# Notebook: A Nanobody on a RelE/ParE-Family Toxin

The target is a type II toxin-antitoxin system toxin of the RelE/ParE family, from Pseudonocardiales; the sequence may be one domain of it. The binder is a nanobody, a single antibody domain that reads its target mainly through three loops, CDR1 to CDR3. All poses and binding outcomes here are computed by a structure prediction model; none is measured in an assay. Residues are numbered sequentially along each chain as shown, not by an antibody scheme.

Target sequence: MYRVVTYPEASDQIDELPPHLLGDYARALDVLAAAPWDGPPHNANNPDAEVRRWLFGPLGVGQVLYLVLEREREVHVLRVVWLELPDD

Starting design: QVQLVESGGGLVQAGGSLRLSCAASGRTFSLLDFGWFRQAPGKEREIVGAIFANDGSTYYADSVRGRVTISRDYAQNTVYLQMNSLKPEDTAVYYCAAHYQLAVPEVSKAEGWRYWGQGTQVTVSS

This is the structural model for those sequences.
């Protein structure tokens, strides 16, 4: 298992997560702790990069941007973003 | 925005018990690790213990092991510190702290915790 470490910028974003995405985010972190290299690279032009992304939530509206530190066995969560739809 | 408010402090005789509460605002309670710290006059803030979001496991400092229990109530968005067999050296301001996942070695370092309450005074008389 990889240890998950959350950066300050990501913490500010997680503070604002919509309630319906909280469970999906928690499950995404469980997957990243187990298999962080399964996420595609953030920059497709640099597919070996340790910076990767993982989609979560309905229709993949959420995204975790993270860094894999293989030597340390850590996953560093850099940013958490999502698409918000307006209310009717 | 996460805000933490401690309560339950007060004056208690040595050997007594006290339960501190930490009410957390915001909608991300289920994602947070929580810690209790204390600071006695003239001393550095030190960890008392923590409870982790991912599996509900707990950590306790050696100085309080066997005398304290940390628990949380997801319905009330509240974390508790139950302290038993209190000693005069437990006299301190007690702080609730929180963060989104932190590596275990940093758990005892106050600098690793992002959100802090205002503190509640516990005084143990002999």
């Amino acid at each position: 298992m990889y240890r998950v470490v959350t950066y300050p910028e990501a913490s500010d974003q997680i503070d604002e997560l919509p309630p319906h995405l909280l469970g999906d985010y928690a499950r995404a972190l469980d997957v990243l702790a187990a298999a962080p290299w399964d996420g595609p690279p953030h920059n497709a032009n640099n597919p070996d990069a340790e910076v990767r992304r993982w989609l979560f939530g309905p229709l993949g509206v959420g995204q975790v941007l993270y860094l894999v530190l293989e030597r340390e066995r850590e996953v560093h969560v850099l940013r958490v973003v999502w698409l918000e739809l307006p209310d009717d | 925005q996460v805000q933490l408010v401690e309560s339950g402090g007060g004056l208690v005789q040595a050997g007594g018990s006290l339960r501190l509460s930490c009410a957390a605002s915001g909608r991300t309670f289920s994602l947070l690790d929580f810690g209790w710290f204390r600071q006695a006059p003239g001393k550095e803030r030190e960890i008392v213990g923590a409870i982790f979001a991912n599996d509900g496991s707990t950590y306790y400092a050696d100085s309080v092991r066997g005398r304290v229990t940390i628990s949380r109530d997801y319905a009330q968005n509240t974390v508790y510190l139950q302290m038993n067999s209190l000693k005069p050296e437990d006299t301190a301001v007690y702080y609730c702290a929180a963060h989104y996942q932190l590596a275990v070695p940093e758990v005892s370092k106050a600098e690793g915790w992002r959100y802090w309450g205002q503190g509640t005074q516990v005084t143990v008389s002999s």

## The starting design

The binder sits on the target's first strand (Arg3 to Thr6) and the helical stretch after it (Ser11 to Ala33), using CDR1 and CDR3.

In CDR1, binder Arg27 forms a salt bridge with target Glu16, hydrogen-bonds to the backbone of Glu16 and Leu17, and packs on Glu16 and Pro19. Thr28 rests on Ile14 and Asp15, and Leu31 on Leu22, Tyr25 and Ala26. In CDR3, Tyr100 packs on Thr6, Ser11, Ile14 and Asp15, hydrogen-bonds to Asp15, and pairs through its backbone with Thr6. Gln101 lies on Val4. Arg114 packs on Pro8 and Ser11 and forms a salt bridge with Asp12, while Tyr115 hydrogen-bonds to Asp15. This design is the first baseline.

## p.Arg114Thr with p.Tyr115Thr

Both replacements fall late in binder CDR3. Arg114 holds the salt bridge to target Asp12 and packs on Pro8 and Ser11; Tyr115 supplies a hydrogen bond to Asp15.

Engagement of the target by this variant is predicted to wane, and the baseline stays. The model settles on no reliable placement for either threonine. A likely factor is charge: threonine is neutral and cannot replace arginine's salt bridge to Asp12.

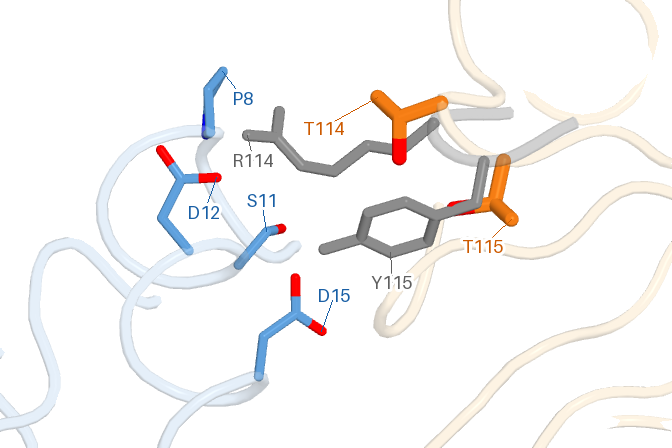
Close-up of p.Arg114Thr and p.Tyr115Thr near target Pro8, Ser11, Asp12 and Asp15, with the old side chains gray, the new ones orange and the target's residues blue. In every panel, a dashed line is a polar contact in that particular model; some don't hold up in repeat predictions, and the text doesn't count them.

## p.Thr28Ser, p.Tyr100Arg and p.Tyr115Val

Binder Thr28, in CDR1, packs on target Ile14 and Asp15. Tyr100, in CDR3, covers Thr6, Ser11, Ile14 and Asp15 and hydrogen-bonds to Asp15, which Tyr115 also contacts.

Per the model, predicted binding moves downward relative to the baseline, which is kept. None of the three new side chains has a dependable pose. Arginine could in principle attract Asp15, but it lacks tyrosine's aromatic ring, which may matter more on this mixed surface.

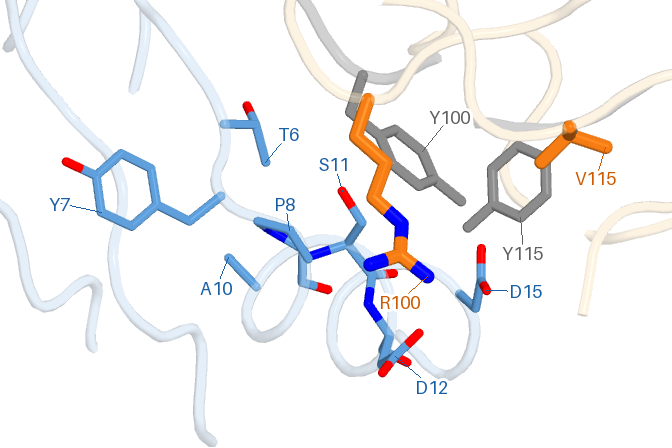
Close-up of p.Tyr100Arg and p.Tyr115Val, laid onto the earlier design's pose, near target Thr6, Ser11, Asp12 and Asp15.

## p.Tyr100Leu with p.Tyr115Lys

The same two CDR3 tyrosines change, each starting with its hydrogen bond to target Asp15. Tyr100 also brings its broad packing and its backbone bond to Thr6.

As for this pair, the binder is predicted to end up binding worse, so the baseline is unchanged. Neither new residue is placed with confidence. Leucine keeps some greasy surface but has no hydroxyl, so it cannot restore the side-chain hydrogen bond to Asp15.

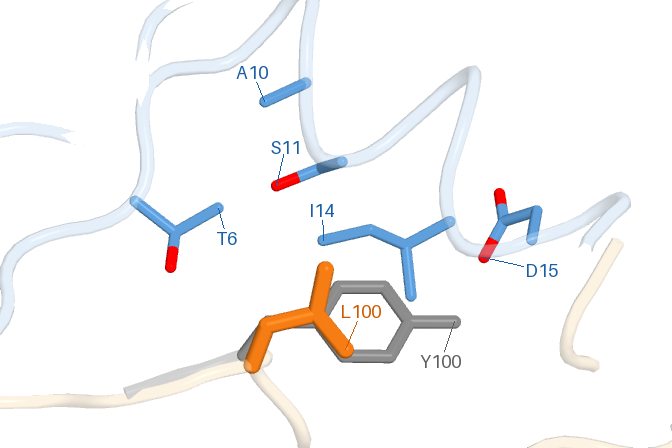
Close-up of p.Tyr100Leu, laid onto the earlier design's pose, near target Thr6, Ser11, Ile14 and Asp15.

## p.Gln101Thr with p.Arg114Trp

Binder Gln101, in the middle of CDR3, packs on target Val4. Arg114 keeps its salt bridge to Asp12 and its packing on Pro8 and Ser11.

Engagement of the target by this variant is predicted to wane; the baseline carries on. The model is unsure where both new side chains go. Tryptophan offers plenty of surface but no positive charge, a probable drawback beside Asp12.

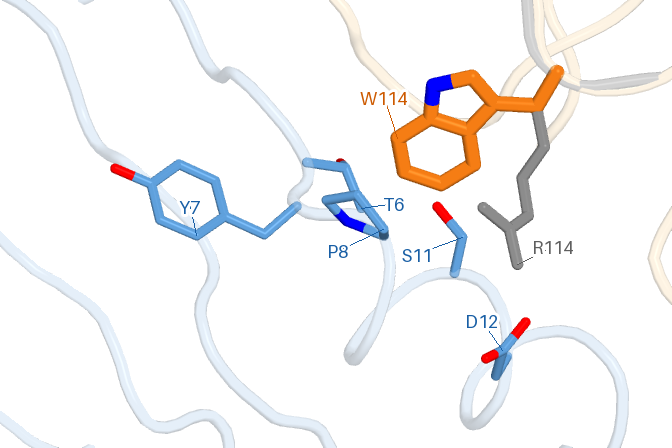
Close-up of p.Arg114Trp, laid onto the earlier design's pose, near target Pro8, Ser11 and Asp12.

## p.Gln101Gly with p.Tyr115Asp

Binder Gln101 packs on target Val4, and Tyr115 hydrogen-bonds to Asp15. One replacement strips a side chain away; the other swaps an aromatic residue for an acidic one.

Per the model, predicted binding moves strongly upward, and this variant becomes the baseline. Gly101 makes only slight contact with Val4 and Thr6, and Asp115 has no lasting target contact. The gains lie elsewhere: Arg114 now hydrogen-bonds to the backbone of Ser11 and adds a salt bridge with Asp15, and the backbone of Gln1 bonds to Asp15. Arg27 loses its salt bridge to Glu16. Arg114's fuller use of its charge may account for part of the gain, but the two replacements cannot be separated.

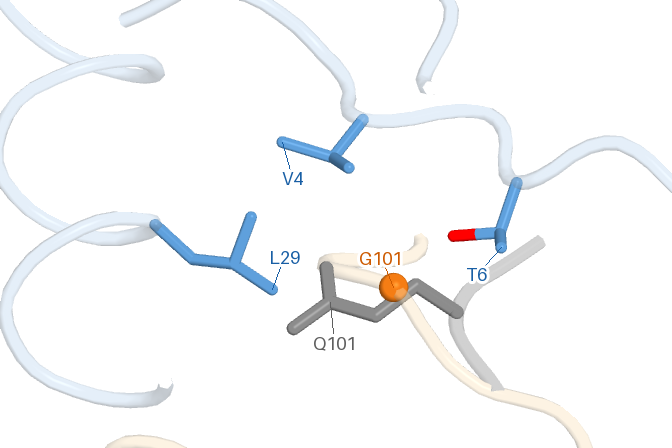
Close-up of p.Gln101Gly near target Val4, Thr6 and Leu29.

## p.Arg27Trp, p.Leu31Ile and p.Val104Ile

In the new baseline, binder Arg27 hydrogen-bonds to the backbone of target Glu16 and Leu17 and packs on Glu16 and Pro19. Leu31 lies against Leu22, Tyr25 and Ala26, and Val104, in CDR3, packs on Arg3.

As for this trio, the binder is predicted to end up binding far worse, and the baseline holds. No new side chain is confidently positioned. Tryptophan has much less hydrogen-bonding capacity than arginine, which may cost the contacts at Glu16 and Leu17.

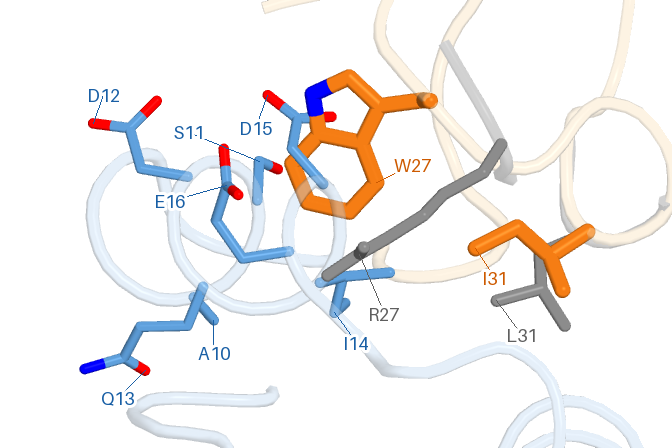
Close-up of p.Arg27Trp and p.Leu31Ile, laid onto the earlier design's pose, near target Ile14, Asp15 and Glu16.

## p.Arg27Phe, p.Leu31Phe and p.Tyr100Lys

Two CDR1 residues and one CDR3 residue change. Binder Arg27 bonds to the backbone of target Glu16 and Leu17, Leu31 fills the patch at Leu22, Tyr25 and Ala26, and Tyr100 spans Thr6 to Asp15.

Engagement of the target by this variant is predicted to wane sharply, leaving the baseline in place. All three new residues lack a trustworthy pose. Phenylalanine cannot make Arg27's side-chain hydrogen bonds, and lysine lacks Tyr100's ring; either loss could contribute.

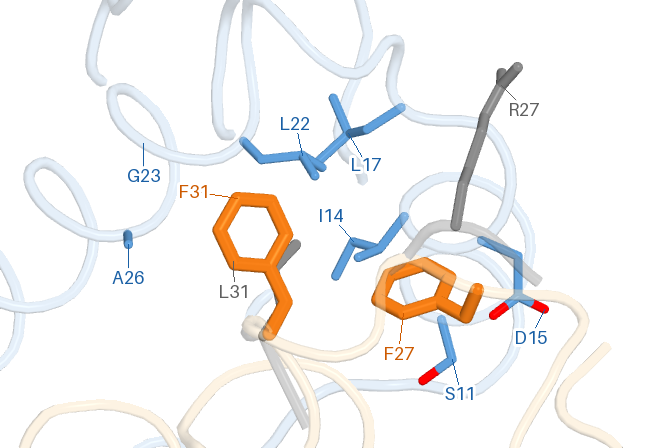
Close-up of p.Arg27Phe and p.Leu31Phe, laid onto the earlier design's pose, near target Ile14, Leu17, Leu22 and Ala26.

## p.Asn54Gln, p.Ala103Pro and p.Val104Asp

Binder Asn54, in CDR2, only grazes target Asp30. Ala103 has no lasting contact, and its CDR3 neighbor Val104 packs on Arg3.

Per the model, predicted binding moves upward, and this variant becomes the baseline. Gln54 hydrogen-bonds to the backbone of Tyr2 and Val4, Pro103 packs on Val5, and Asp104 stays against Arg3 while adding a salt bridge. Gly101 now pairs with Thr6, backbone to backbone. Thr28 keeps Ile14 but loses Asp15. The new contacts suit the side chains: a polar amide meets backbone, and a nonpolar ring meets valine. Their separate shares are unknown.

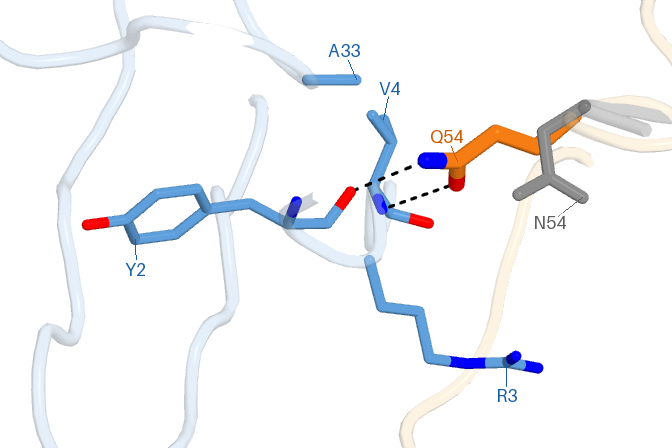
Close-up of p.Asn54Gln, with the old binder laid onto the new pose, near target Tyr2, Arg3, Val4 and Ala33.

## p.Leu31Arg with p.Leu102Pro

Binder Leu31, in CDR1, packs on target Tyr25 and Ala26. Leu102, in CDR3, lightly brushes Arg3 and Val5.

As for this pair, the binder is predicted to end up binding far worse; the baseline remains. Neither replacement settles into a credible position. Arginine brings charge to a spot where leucine had mainly nonpolar contact, a plausible mismatch, though proline's stiffer backbone could also be involved.

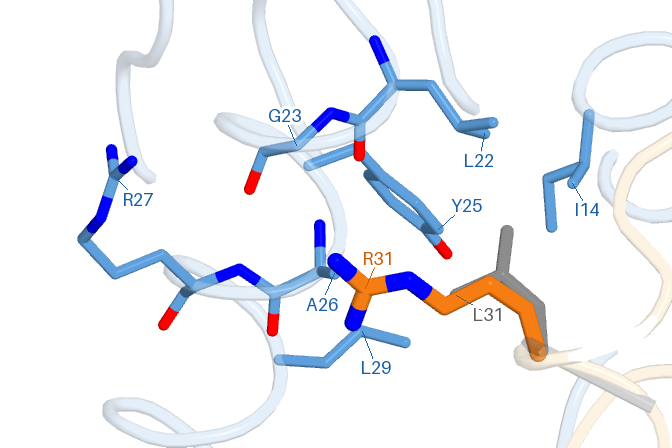
Close-up of p.Leu31Arg, laid onto the earlier design's pose, near target Leu22, Tyr25 and Ala26.

## p.Gln54Trp with p.Pro103Asp

Binder Gln54 hydrogen-bonds to the backbone of target Tyr2 and Val4, and Pro103 packs on Val5.

Engagement of the target by this variant is predicted to wane sharply, and the baseline is retained. The model commits to no position for either residue. Tryptophan lacks glutamine's amide, and aspartate sets a charge against nonpolar Val5; both changes look unfavorable.

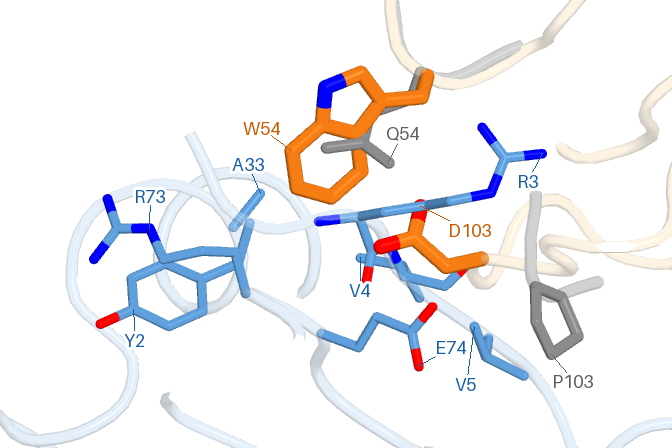
Close-up of p.Gln54Trp and p.Pro103Asp, laid onto the earlier design's pose, near target Tyr2, Val4 and Val5.

## p.Gly101Asn with p.Asp104Leu

Binder Gly101 contributes its backbone pairing with target Thr6. Asp104 packs on Arg3 and holds a salt bridge with it.

Per the model, predicted binding moves upward, and this variant becomes the baseline. Asn101 keeps the backbone pairing, adds a hydrogen bond to Thr6, and packs on Val4, Val5 and Thr6. Leu104 still packs on Arg3 but gives up the salt bridge. Gln54 gains packing on Val4, while Arg27 loses its bond to the backbone of Glu16 and Tyr100 its backbone bond to Thr6. Asparagine's polar side chain, absent in glycine, plausibly helps at Thr6, though Leu104 arrives at the same time.

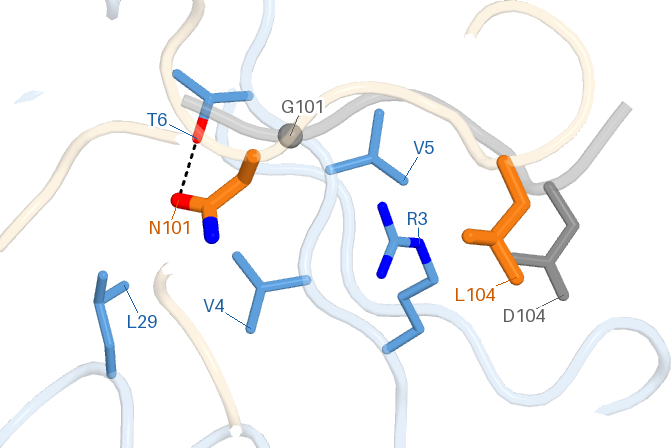
Close-up of p.Gly101Asn and p.Asp104Leu near target Arg3, Val4, Val5 and Thr6.

## p.Thr28Ile with p.Leu104Phe

Binder Thr28, in CDR1, packs on target Ile14, and Leu104, in CDR3, packs on Arg3.

As for this pair, the binder is predicted to end up binding far worse, so the baseline stands. Both new side chains are left without a firm pose. The contacts do not explain the size of the drop, since isoleucine would seem chemically at ease beside Ile14.

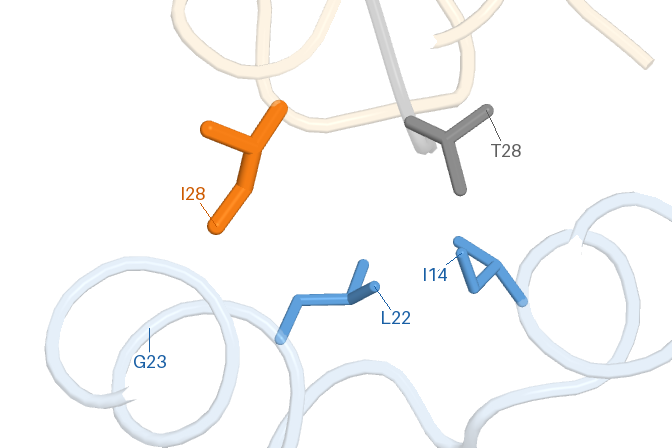
Close-up of p.Thr28Ile near target Ile14, Leu22 and Gly23.

## p.Leu104Ile, p.Pro105Tyr and p.Arg114Lys

Binder Leu104 packs on target Arg3, and Pro105 has no stable contact. Arg114 packs on Ser11, hydrogen-bonds to its backbone, and forms salt bridges with Asp12 and Asp15.

Engagement of the target by this variant is predicted to wane sharply; the baseline persists. Here the new residues can be placed. Ile104 still packs on Arg3, Tyr105 touches nothing steadily, and Lys114 keeps both salt bridges but loses Ser11. Thr28 also loses Ile14. Lysine has fewer hydrogen-bonding groups than arginine, which fits the loss at Ser11 but may not explain the whole decline.

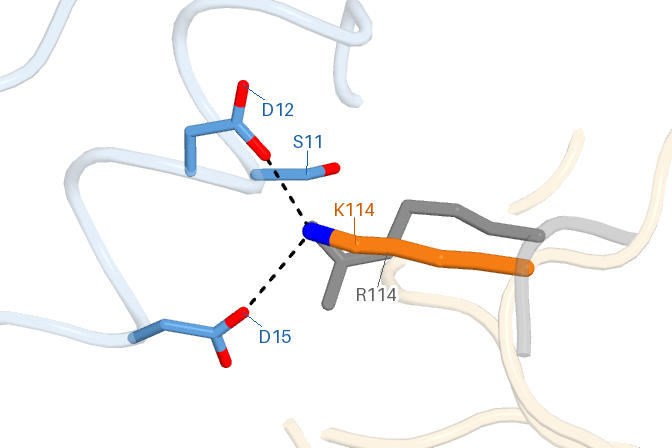
Close-up of p.Arg114Lys near target Ser11, Asp12 and Asp15.

## p.Leu31Ile, p.His99Phe and p.Leu104Phe

Binder Leu31 packs on target Tyr25 and Ala26, His99 at the start of CDR3 skims Thr6, and Leu104 packs on Arg3.

Per the model, predicted binding moves steeply downward, and the baseline is kept. None of the replacements is placed reliably. All three are nonpolar, so lost greasy character is not an obvious cause at Leu31 or Leu104; a difference in side-chain shape is possible, but the contacts do not settle it.

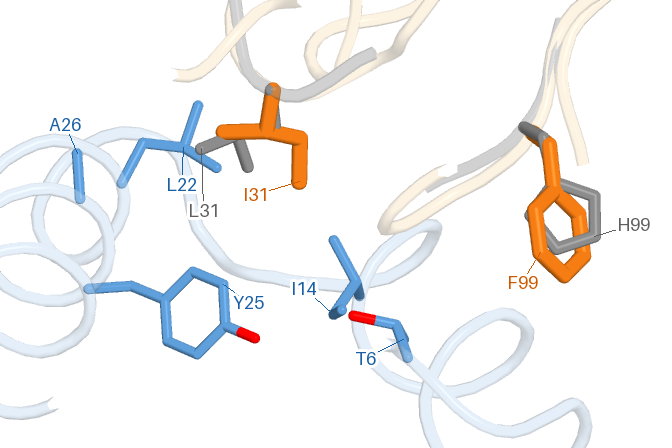
Close-up of p.Leu31Ile and p.His99Phe, laid onto the earlier design's pose, near target Thr6, Ile14, Tyr25 and Ala26.

## p.Tyr100Trp with p.Arg114Val

Binder Tyr100 packs on target Thr6, Ser11, Ile14 and Asp15 and hydrogen-bonds to Asp15. Arg114 bridges to Asp12 and Asp15 and holds the backbone of Ser11.

As for this pair, the binder is predicted to end up binding far worse, and the baseline is untouched. The model finds no convincing pose for either side chain. Valine removes the positive charge facing two aspartates, a probable contributor; tryptophan keeps an aromatic ring but is larger and has no hydroxyl.

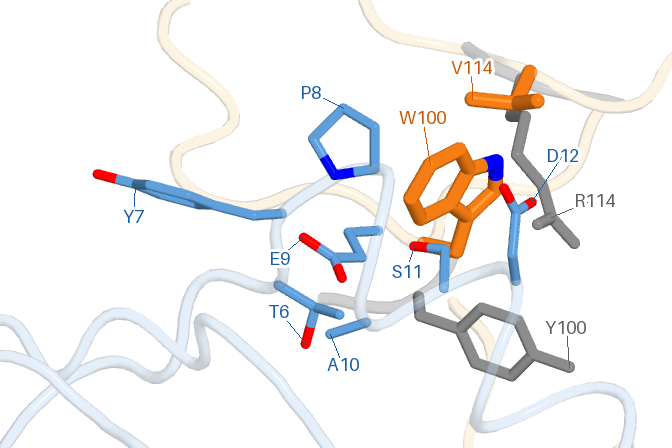
Close-up of p.Tyr100Trp and p.Arg114Val, laid onto the earlier design's pose, near target Thr6, Pro8, Ser11 and Asp12.

## p.Arg27Leu with p.His99Tyr

Binder Arg27 now packs on target Pro19 alone, and His99 makes faint contact with Thr6.

Engagement of the target by this variant is predicted to wane sharply, and the baseline does not change. Both new residues lack a confident position. Leucine could in principle pack on proline too, so the contacts leave this result unexplained.

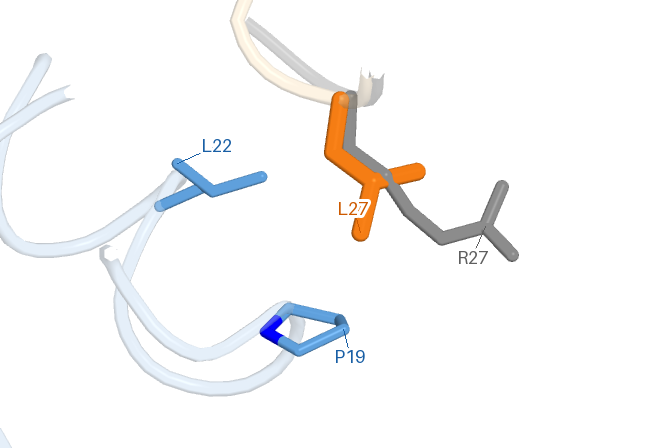
Close-up of p.Arg27Leu, laid onto the earlier design's pose, near target Pro19 and Leu22.

## The best design

The best design overall is the p.Gly101Asn, p.Asp104Leu variant. Compared with the start it carries p.Asn54Gln, p.Gln101Asn, p.Ala103Pro, p.Val104Leu and p.Tyr115Asp, and its predicted binding is far better.

Final design: QVQLVESGGGLVQAGGSLRLSCAASGRTFSLLDFGWFRQAPGKEREIVGAIFAQDGSTYYADSVRGRVTISRDYAQNTVYLQMNSLKPEDTAVYYCAAHYNLPLPEVSKAEGWRDWGQGTQVTVSS

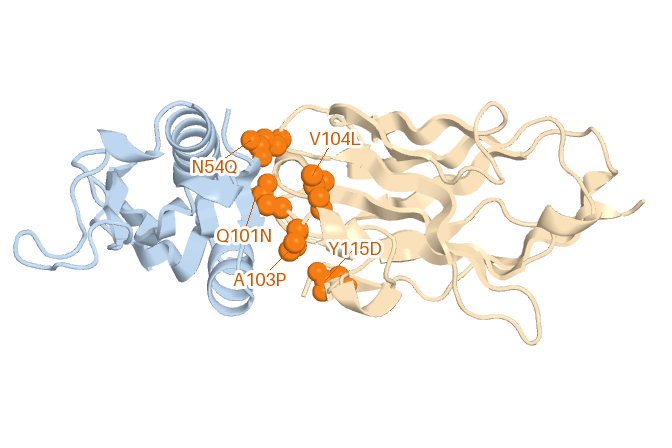
The whole final complex, with the target pale blue, the binder pale orange, and the side chains that differ from the start shown as orange spheres.

## What this target wants from a binder

These lessons describe what the predictions favor. Every variant combines replacements, so no position is tested alone.

At the acidic patch of target Ser11, Asp12 and Asp15, the predictions favor arginine at binder position 114. Threonine, tryptophan and valine lose the charge, and even lysine, which keeps the salt bridges, appears in a much weaker predicted variant. Tyrosine suits position 100, where it offers a ring and a hydroxyl together; arginine, leucine, lysine and tryptophan all appear in losing variants. At position 115 a direct contact seems dispensable, since aspartate makes none in the best design.

Along the target's first strand, the favored pattern is polar groups that meet the backbone or Thr6, with compact nonpolar packing between them. Gln54 reaches the backbone of Tyr2 and Val4, Asn101 bonds to Thr6, Pro103 covers Val5, and Leu104 lies on Arg3. Tryptophan at 54 and aspartate at 103 fall together in one variant, so either could be to blame. Position 104 accepts aspartate or leucine in improving variants, while isoleucine and phenylalanine occur only in losing ones.

In CDR1, leucine at 31 is favored against Tyr25 and Ala26, over isoleucine, phenylalanine or arginine. Arg27 and Thr28 are also best left alone, although their few remaining contacts do not fully show why.

What to avoid, then, is removing the positive charge opposite Asp12 and Asp15, giving up Tyr100, or placing charge on the nonpolar patches. A side chain that merely resembles the old one is not a safe substitute here either.